The target is the ADF-H domain of protein app1 from Schizosaccharomyces pombe.

Target sequence: DTSTHGAEIRNVYEKVLSGADDCSWAIFGYEKGQGNILKVVASGNDNDEFLDEFDENAVLFGFLRVKDVNTGLNKFVLVCWCGEAAARKGLFSIHMATVSNLLKGYHVQITGRESSDLNMDDIIRRVA

Starting minibinder sequence: GVKERKEERIQERMEAMTPEERQQFQQLRELRRQIIDIGDRIINRLVFAIKNSPRLSPEQKILLKAIVQIVVFGIVMLW

In silico complex, binder last:
């Protein structure tokens, strides 16, 4: 279900897409006890804060704006996170499919299960 | 933060292991990382091709993107 919080999701997604200085990333997840209702979990402009949001107990999707070092153009990354201790990990690929079609403006998709899987320098290199 | 707590839990599991079990645990983590990297590479190439296809309708792009995500990462996450 992406409609219950659809306006909030769209609002923050469009802020990241548009290049808003105070919002270079947003993270989406699911309501506790309602594992199929997508919502905004956090947003911000600090890349270290972005990486710190990926919790081993959750399935999360990050939408991140980075600058392509070669062209100077904005590029968008979808981070698909399935924490090792998350409930209902068997639904992860279905959630990936839903979110990738909802947040369709990304250039690169990256997947993680533990914090060592996500590295900002690697992410930036992937979009160059 | 979350990264520090995750590292602490990994250290606790490793301390309960023999040296041989620790080596196997680390080898498995690396293998799972490599499989995820392969999955990411496959899905990025497939999604790029789907997005840029002149022959697919918008509805076909949505469906095919969903299918490739489910198939590729349905397999990847078994590890």
């Amino acid at each position: 279900d992406t409609s219950t919080h659809g306006a909030e999701i769209r609002n923050v997604y469009e802020k990241v897409l548009s290049g808003a200085d105070d919002c270079s990333w947003a993270i989406f997840g699911y309501e506790k006890g309602q594992g199929n209702i997508l919502k905004v979990v956090a947003s911000g402009n600090d890349n270290d804060e972005f990486l710190d949001e990926f919790d081993e107990n959750a399935v999360l999707f990050g939408f991140l704006r980075v600058k392509d070092v070669n062209t100077g153009l904005n590029k968008f990354v979808l981070v698909c996170w399935c924490g090792e201790a998350a409930a209902r990990k068997g639904l992860f690929s279905i959630h990936m499919a839903t979110v990738s079609n909802l947040l369709k403006g990304y250039h690169v998709q990256i997947t993680g299960r533990e914090s060592s899987d996500l590295n900002m320098d690697d992410i930036i290199r992937r979009v160059a | 933060g979350v990264k520090e707590r995750k590292e602490e839990r990994i250290q606790e599991r490793m301390e309960a292991m023999t040296p041989e079990e620790r080596q196997q645990f680390q080898q498995l983590r690396e293998l799972r990382r490599q499989i995820i990297d392969i999955g990411d590479r496959i899905i990025n190439r497939l999604v790029f091709a789907i997005k840029n296809s002149p022959r697919l309708s918008p509805e076909q792009k949505i469906l095919l993107k969903a299918i490739v995500q489910i198939v590729v990462f349905g397999i990847v996450m078994l590890w």

All structures and outcomes here are computed predictions, and none has been tested by experiment.

## Design 1: I62D

The swap I62D, in binder helix 3, gives a slightly better predicted binder. Like the isoleucine, the aspartate rests against target N101 and hydrogen bonds to it through the backbone, but it also forms a salt bridge with target K104. That charge pair probably accounts for the gain, even though binder K65 now sits near the same positive residue. This design becomes the parent sequence.

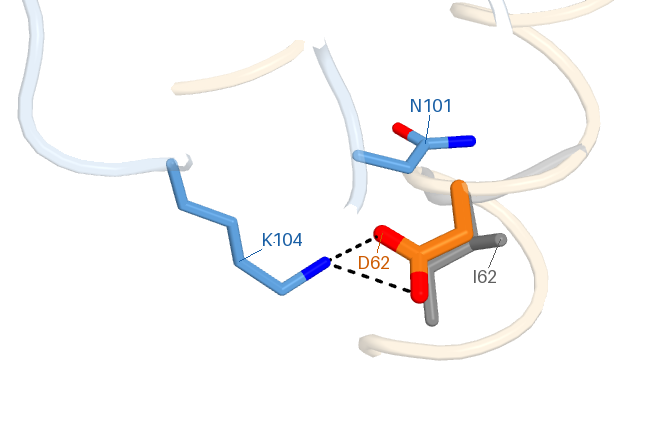
I62D beside target N101 and K104, with the old side chain in gray, the new one in orange and target residues in blue. The close-ups each come from a single predicted structure, whose polar contacts are dashed; the discussion ignores those that don't recur across predictions.

## Design 2: D40Q

With D40Q in helix 2, the design ranks far lower than the parent sequence. The aspartate lies against target I110 and T111 and hydrogen bonds to both the backbone and side chain of T111. The glutamine variant cannot be placed reliably on the target, so its contacts are unknown. A longer, neutral side chain may be unable to reproduce the close fit to this strand.

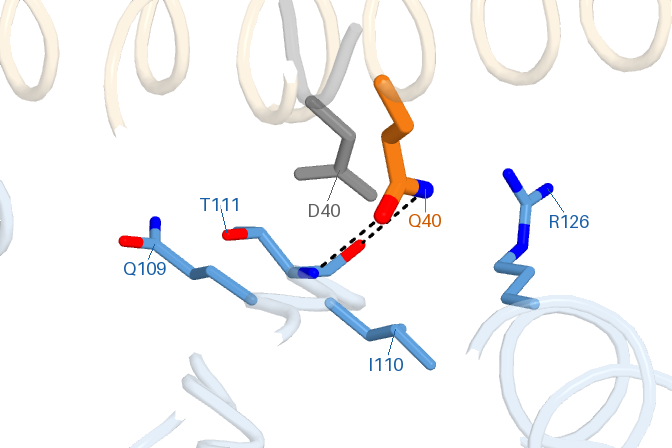
D40Q, shown with target Q109, I110, T111 and R126.

## Design 3: N44V

N44V, one turn further along helix 2, is predicted to weaken binding greatly. The asparagine contacts target V108 and Q109 and hydrogen bonds to the Q109 backbone, whereas the valine design has no dependable bound structure. Valine is nonpolar, branches close to the backbone and is less at home in helices than in strands, any of which could contribute. The binder keeps N44.

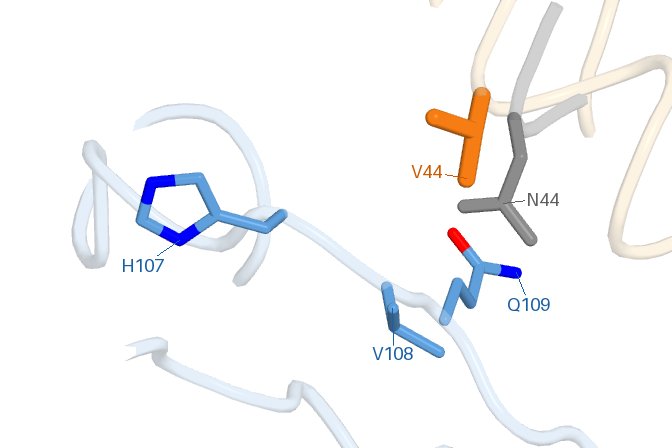
N44V alongside target H107, V108 and Q109.

## Design 4: D40H

The helix 2 swap D40H underperforms the parent sequence by a wide margin in silico. Histidine still bonds to the backbone of target T111 and touches target I110 and R126, but the bond to the T111 side chain is gone. Binder I36 also loses target T111 and R113, and binder R33 loses its salt bridge to target D117. The ring seems to unsettle this stretch of helix, and new contacts from helix 1 do not compensate, so D40 stays.

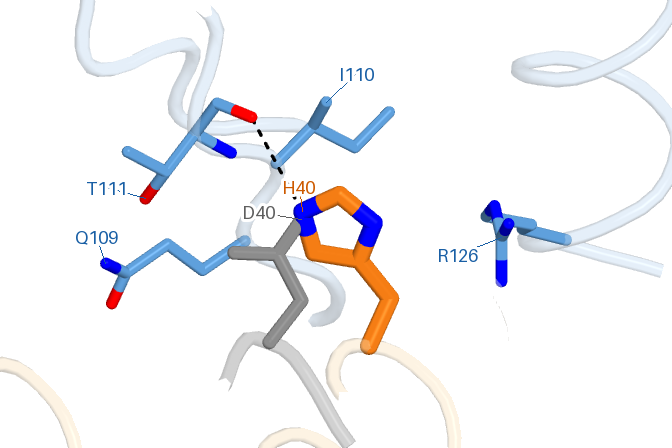
D40H with target Q109, I110, T111 and R126.

## Design 5: D62H

D62H, in helix 3, is expected to hurt slightly. Histidine preserves the contacts with target N101 but gives up the salt bridge to target K104. More distant contacts shift too, including loss of the bridge from binder R9 to target E56. Since isoleucine and histidine both rank a little below aspartate, the negative charge is the likely advantage, and D62 is retained.

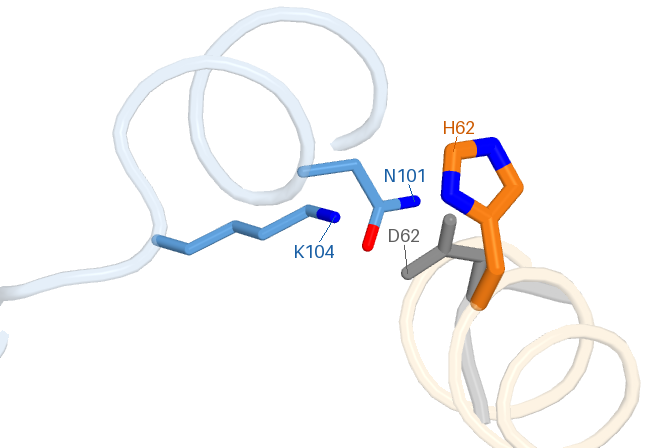
D62H next to target N101 and K104.

## Design 6: K51F

Swapping in phenylalanine with K51F makes a poorer predicted binder. From helix 2, the lysine donates hydrogen bonds to the backbone of target K104 and Y106. An aromatic ring cannot do this, and it finds no lasting contact of its own. The salt bridge from binder D37 to target R126 also disappears. This patch of target backbone appears to prefer a hydrogen bond donor, and the swap is dropped.

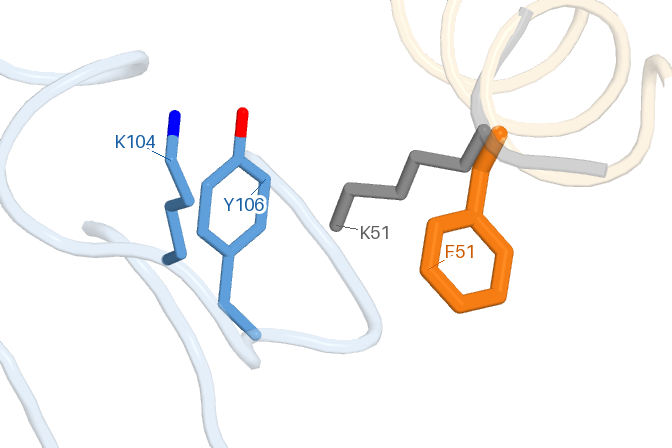
K51F, shown with target K104 and Y106.

## Design 7: R32Y

The design carrying R32Y in helix 2 ranks much lower. Arginine forms a salt bridge with target E84, although it sits near the like charge of target R113. Tyrosine gives up the bridge and leans on R113, which in turn loses contact with binder M77. Binder K6 picks up target E84 without rescuing the design. The arginine's pairing seems to be worth more than any repulsion it brings, so R32 remains.

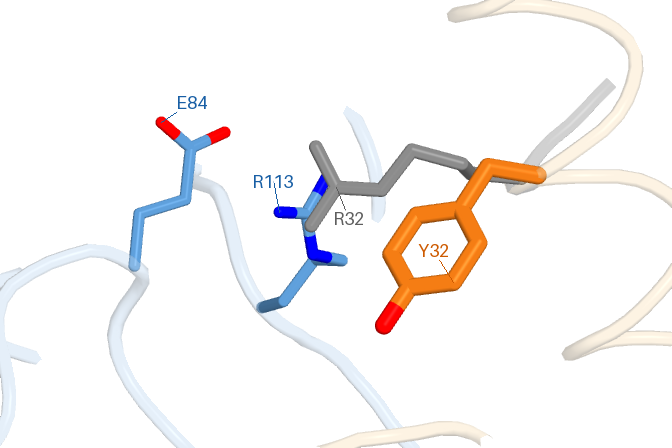
R32Y near target E84 and R113.

## Design 8: K65I

K65I, in helix 3, leaves predicted binding about the same. It removes a positive charge near target K104, but the isoleucine only grazes target S100 and N101. Meanwhile binder D62 loses its hold on target N101, and binder D37 its bridge to target R126. Any relief from repulsion may be small or offset by these losses. The parent sequence is unchanged.

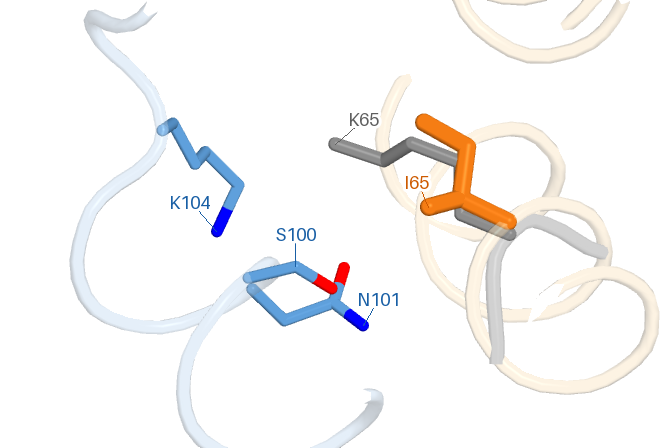
K65I with target S100, N101 and K104.

## Design 9: V76Q

V76Q, late in helix 3, yields a far poorer predicted binder and is not kept. The valine's backbone hydrogen bonds to target R113, while glutamine makes only glancing contact with target T111 and R113. Binder R33 and I36 lose target D117 and R113 respectively, and helix 1 gains contacts. The local change alone does not explain so large a drop, but a compact nonpolar residue here may help seat the helices.

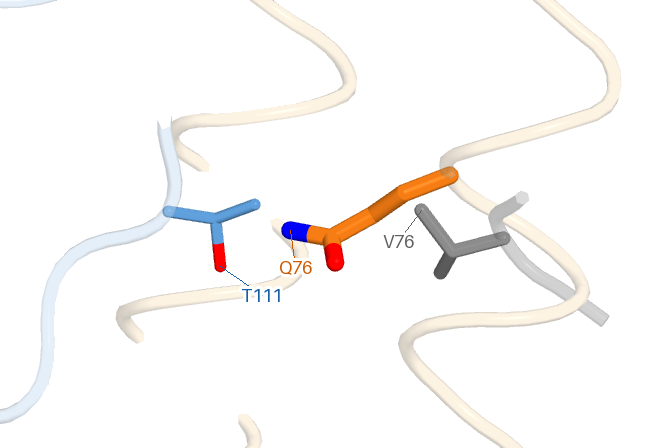
V76Q beside target T111.

## Design 10: K6M

In helix 1, K6M is predicted to strengthen binding. In the parent sequence, the lysine hydrogen bonds to the backbone of target F54. Methionine instead settles against target E56, W81 and S115, and the backbones of binder V2 and K3 gain hydrogen bonds to target D52. A flexible nonpolar chain plausibly suits the tryptophan surface and helps position the start of the helix. The swap joins the parent sequence.

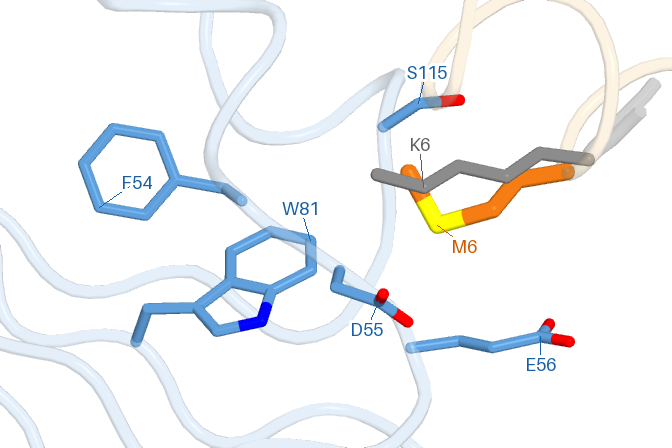
K6M among target F54, D55, E56, W81 and S115.

## Design 11: W79F

W79F, at the binder's C-terminus, ranks about level with the parent sequence. Either ring merely brushes target R113, and the loss of a contact between binder Q69 and target M96 has no evident cost. Ring size seems to matter little at this loop position, and W79 stays.

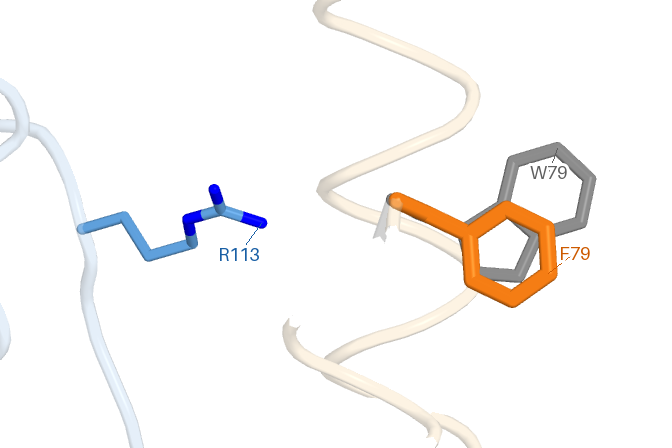
W79F next to target R113.

## Design 12: V2N

The swap V2N, at the start of helix 1, is expected to help slightly. Valine touches target D52 and D55 and bonds to D52 through its backbone. Asparagine keeps that bond, lies against target F54 and D55, and adds a side-chain hydrogen bond to the D52 backbone. A polar group probably makes better use of this acidic stretch, and N2 is carried forward.

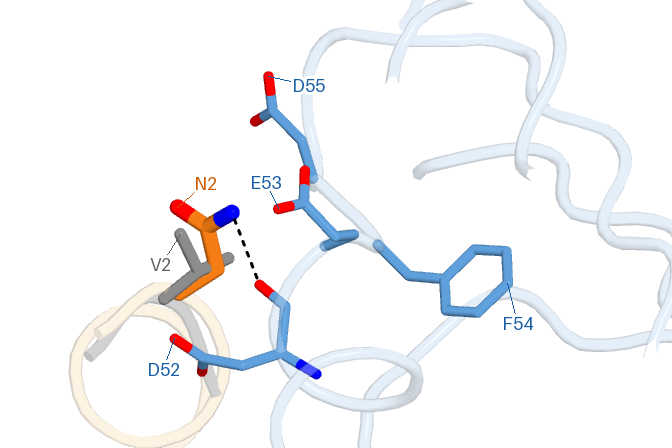
V2N with target D52, E53, F54 and D55.

## Design 13: K3Q, I43V and K51R

Together, K3Q, I43V and K51R slightly outperform the parent sequence in silico. In helix 1, Q3 retains the backbone bond to target D52 and adds contact with target L51 and S115. In helix 2, V43 skims target Q109 as isoleucine does, and R51 preserves the lysine's bonds to the backbone of target K104 and Y106. Contacts change most at position 3, but no single swap can be credited. All three enter the parent sequence.

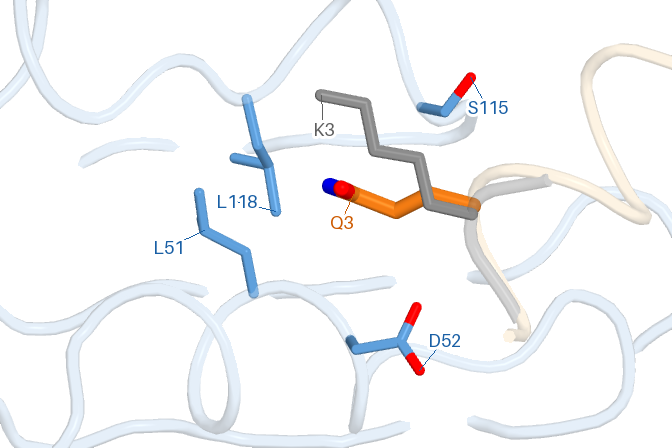
K3Q, shown with target L51, D52, S115 and L118.

## Design 14: N44R

N44R, in helix 2, makes little difference to predicted binding and is not adopted. Arginine loses the bond to the backbone of target Q109 and only lightly meets target H107, V108 and R126. Binder D40 gains a bond to Q109, while binder R51 loses its bond to target K104. The asparagine's hydrogen bond therefore looks dispensable, suggesting that valine fares badly here because of its shape or nonpolar character.

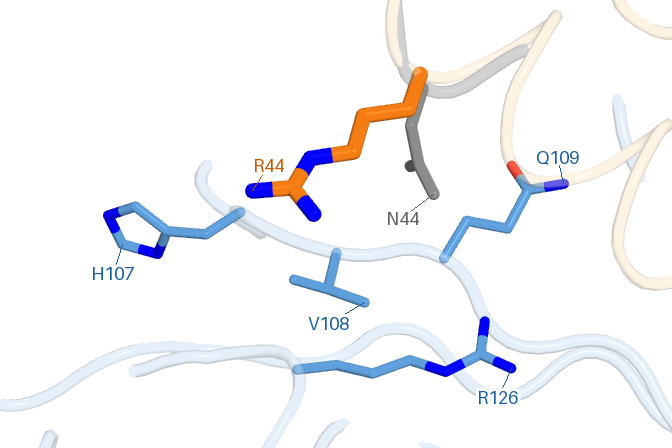
N44R alongside target H107, V108, Q109 and R126.

## Design 15: Q3R, Q69S and F73M

The combination of Q3R, Q69S and F73M ranks about the same as the parent sequence. In helix 1, R3 still touches target L51 and S115 and adds salt bridges to target D48 and D52. In helix 3, the shorter S69 keeps contact with target A97 but loses the hydrogen bonds to target S100 and Q109. Binder M73 covers target M96 and T111 as phenylalanine does. Gains and losses may cancel, or each swap may be nearly neutral. None is carried forward.

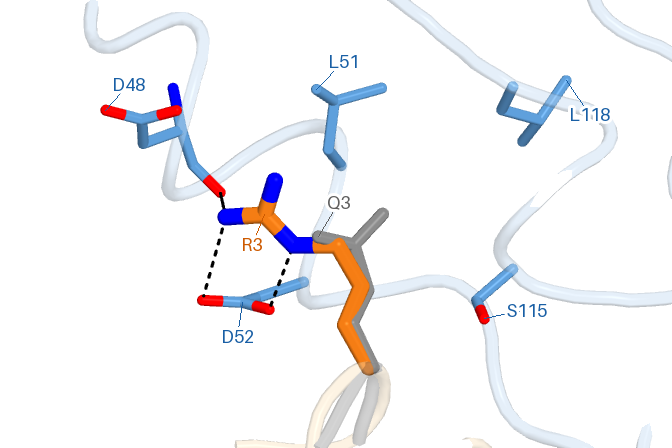
Q3R with target D48, L51, D52, S115 and L118.

## Design 16: N2S

With N2S in helix 1, predicted binding is essentially unchanged. Serine reproduces the asparagine's hydrogen bonds with target D52 and stays against target D55, while neighbouring binder Q3 rearranges its contacts. A small hydroxyl apparently serves as well as an amide, and the parent sequence keeps N2.

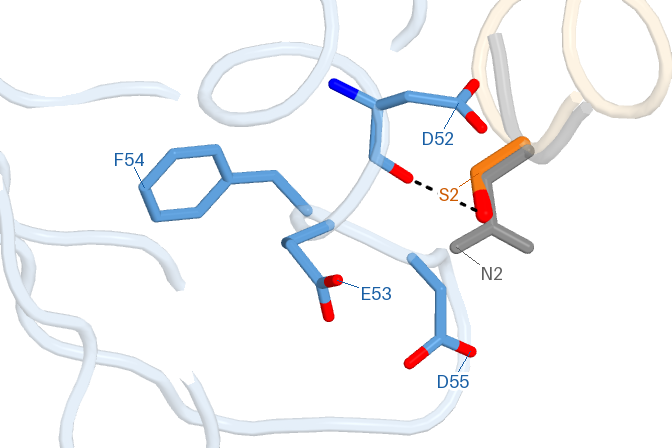
N2S near target D52, E53, F54 and D55.

## Design 17: N2K

N2K is expected neither to help nor to hurt, and it is not kept. Lysine retains the bond from its own backbone to target D52, but trades the asparagine's side-chain hydrogen bond for a salt bridge with target E53. Asparagine, serine and lysine each make a polar side-chain contact that valine cannot, which may be why they rank alike.

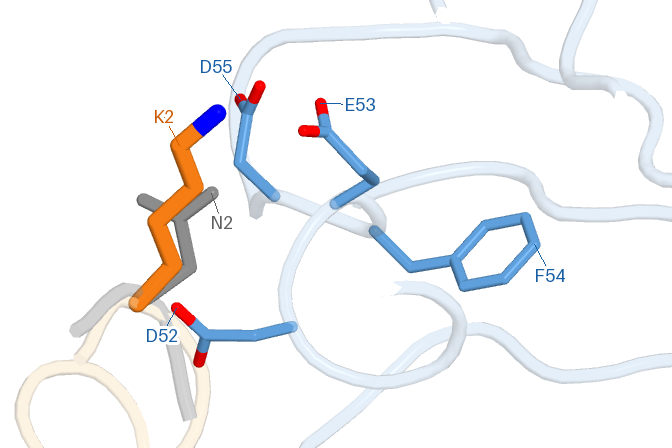
N2K beside target D52, E53, F54 and D55.

## The final design

Design 13 is the best overall. It carries V2N, K3Q, K6M, I43V, K51R and I62D, ranks far higher than the starting sequence and has a confidently predicted interface.

Final sequence: GNQERMEERIQERMEAMTPEERQQFQQLRELRRQIIDIGDRIVNRLVFAIRNSPRLSPEQKDLLKAIVQIVVFGIVMLW

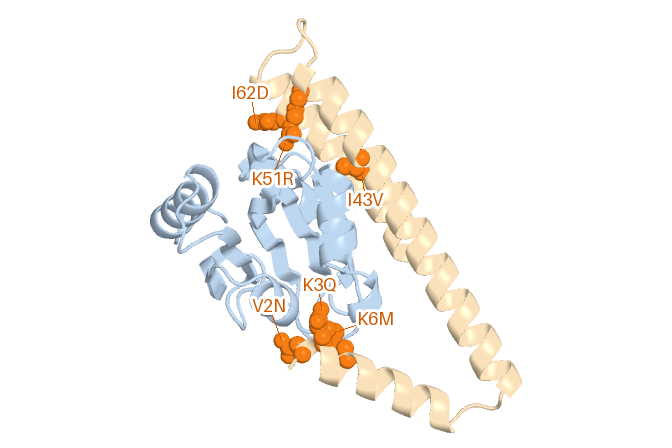
The whole final complex, with the target in pale blue, the binder in pale orange and side chains that differ from the start as orange spheres.

## What the target wants from a binder

The predictions favor a binder whose helix 2 follows the target strand from V108 to T111. Binder position 40 does best with a short acidic side chain bonded to target T111, and position 32 with an arginine paired to target E84. Position 44 accepts asparagine or arginine, while position 51 favors a long basic donor for the backbone of target K104 and Y106. Binder R29, R33 and D37 add salt bridges to target E114, D117 and R126, though none is varied here.

In helix 3, binder I70, F73 and M77 cover a largely nonpolar surface that includes target F92, I94, M96 and A97. Valine is strongly preferred to glutamine at binder position 76, and an aspartate at 62 facing target K104 brings a small predicted benefit. In helix 1, the predictions favor methionine at position 6 against target W81 and, more mildly, a polar residue at position 2.

The swaps to avoid are glutamine or histidine at binder position 40, valine at 44, tyrosine at 32, glutamine at 76 and, less severely, phenylalanine at 51. Removing a nearby like charge brings no predicted gain at either 32 or 65, so each charged residue is best judged together with the contacts around it.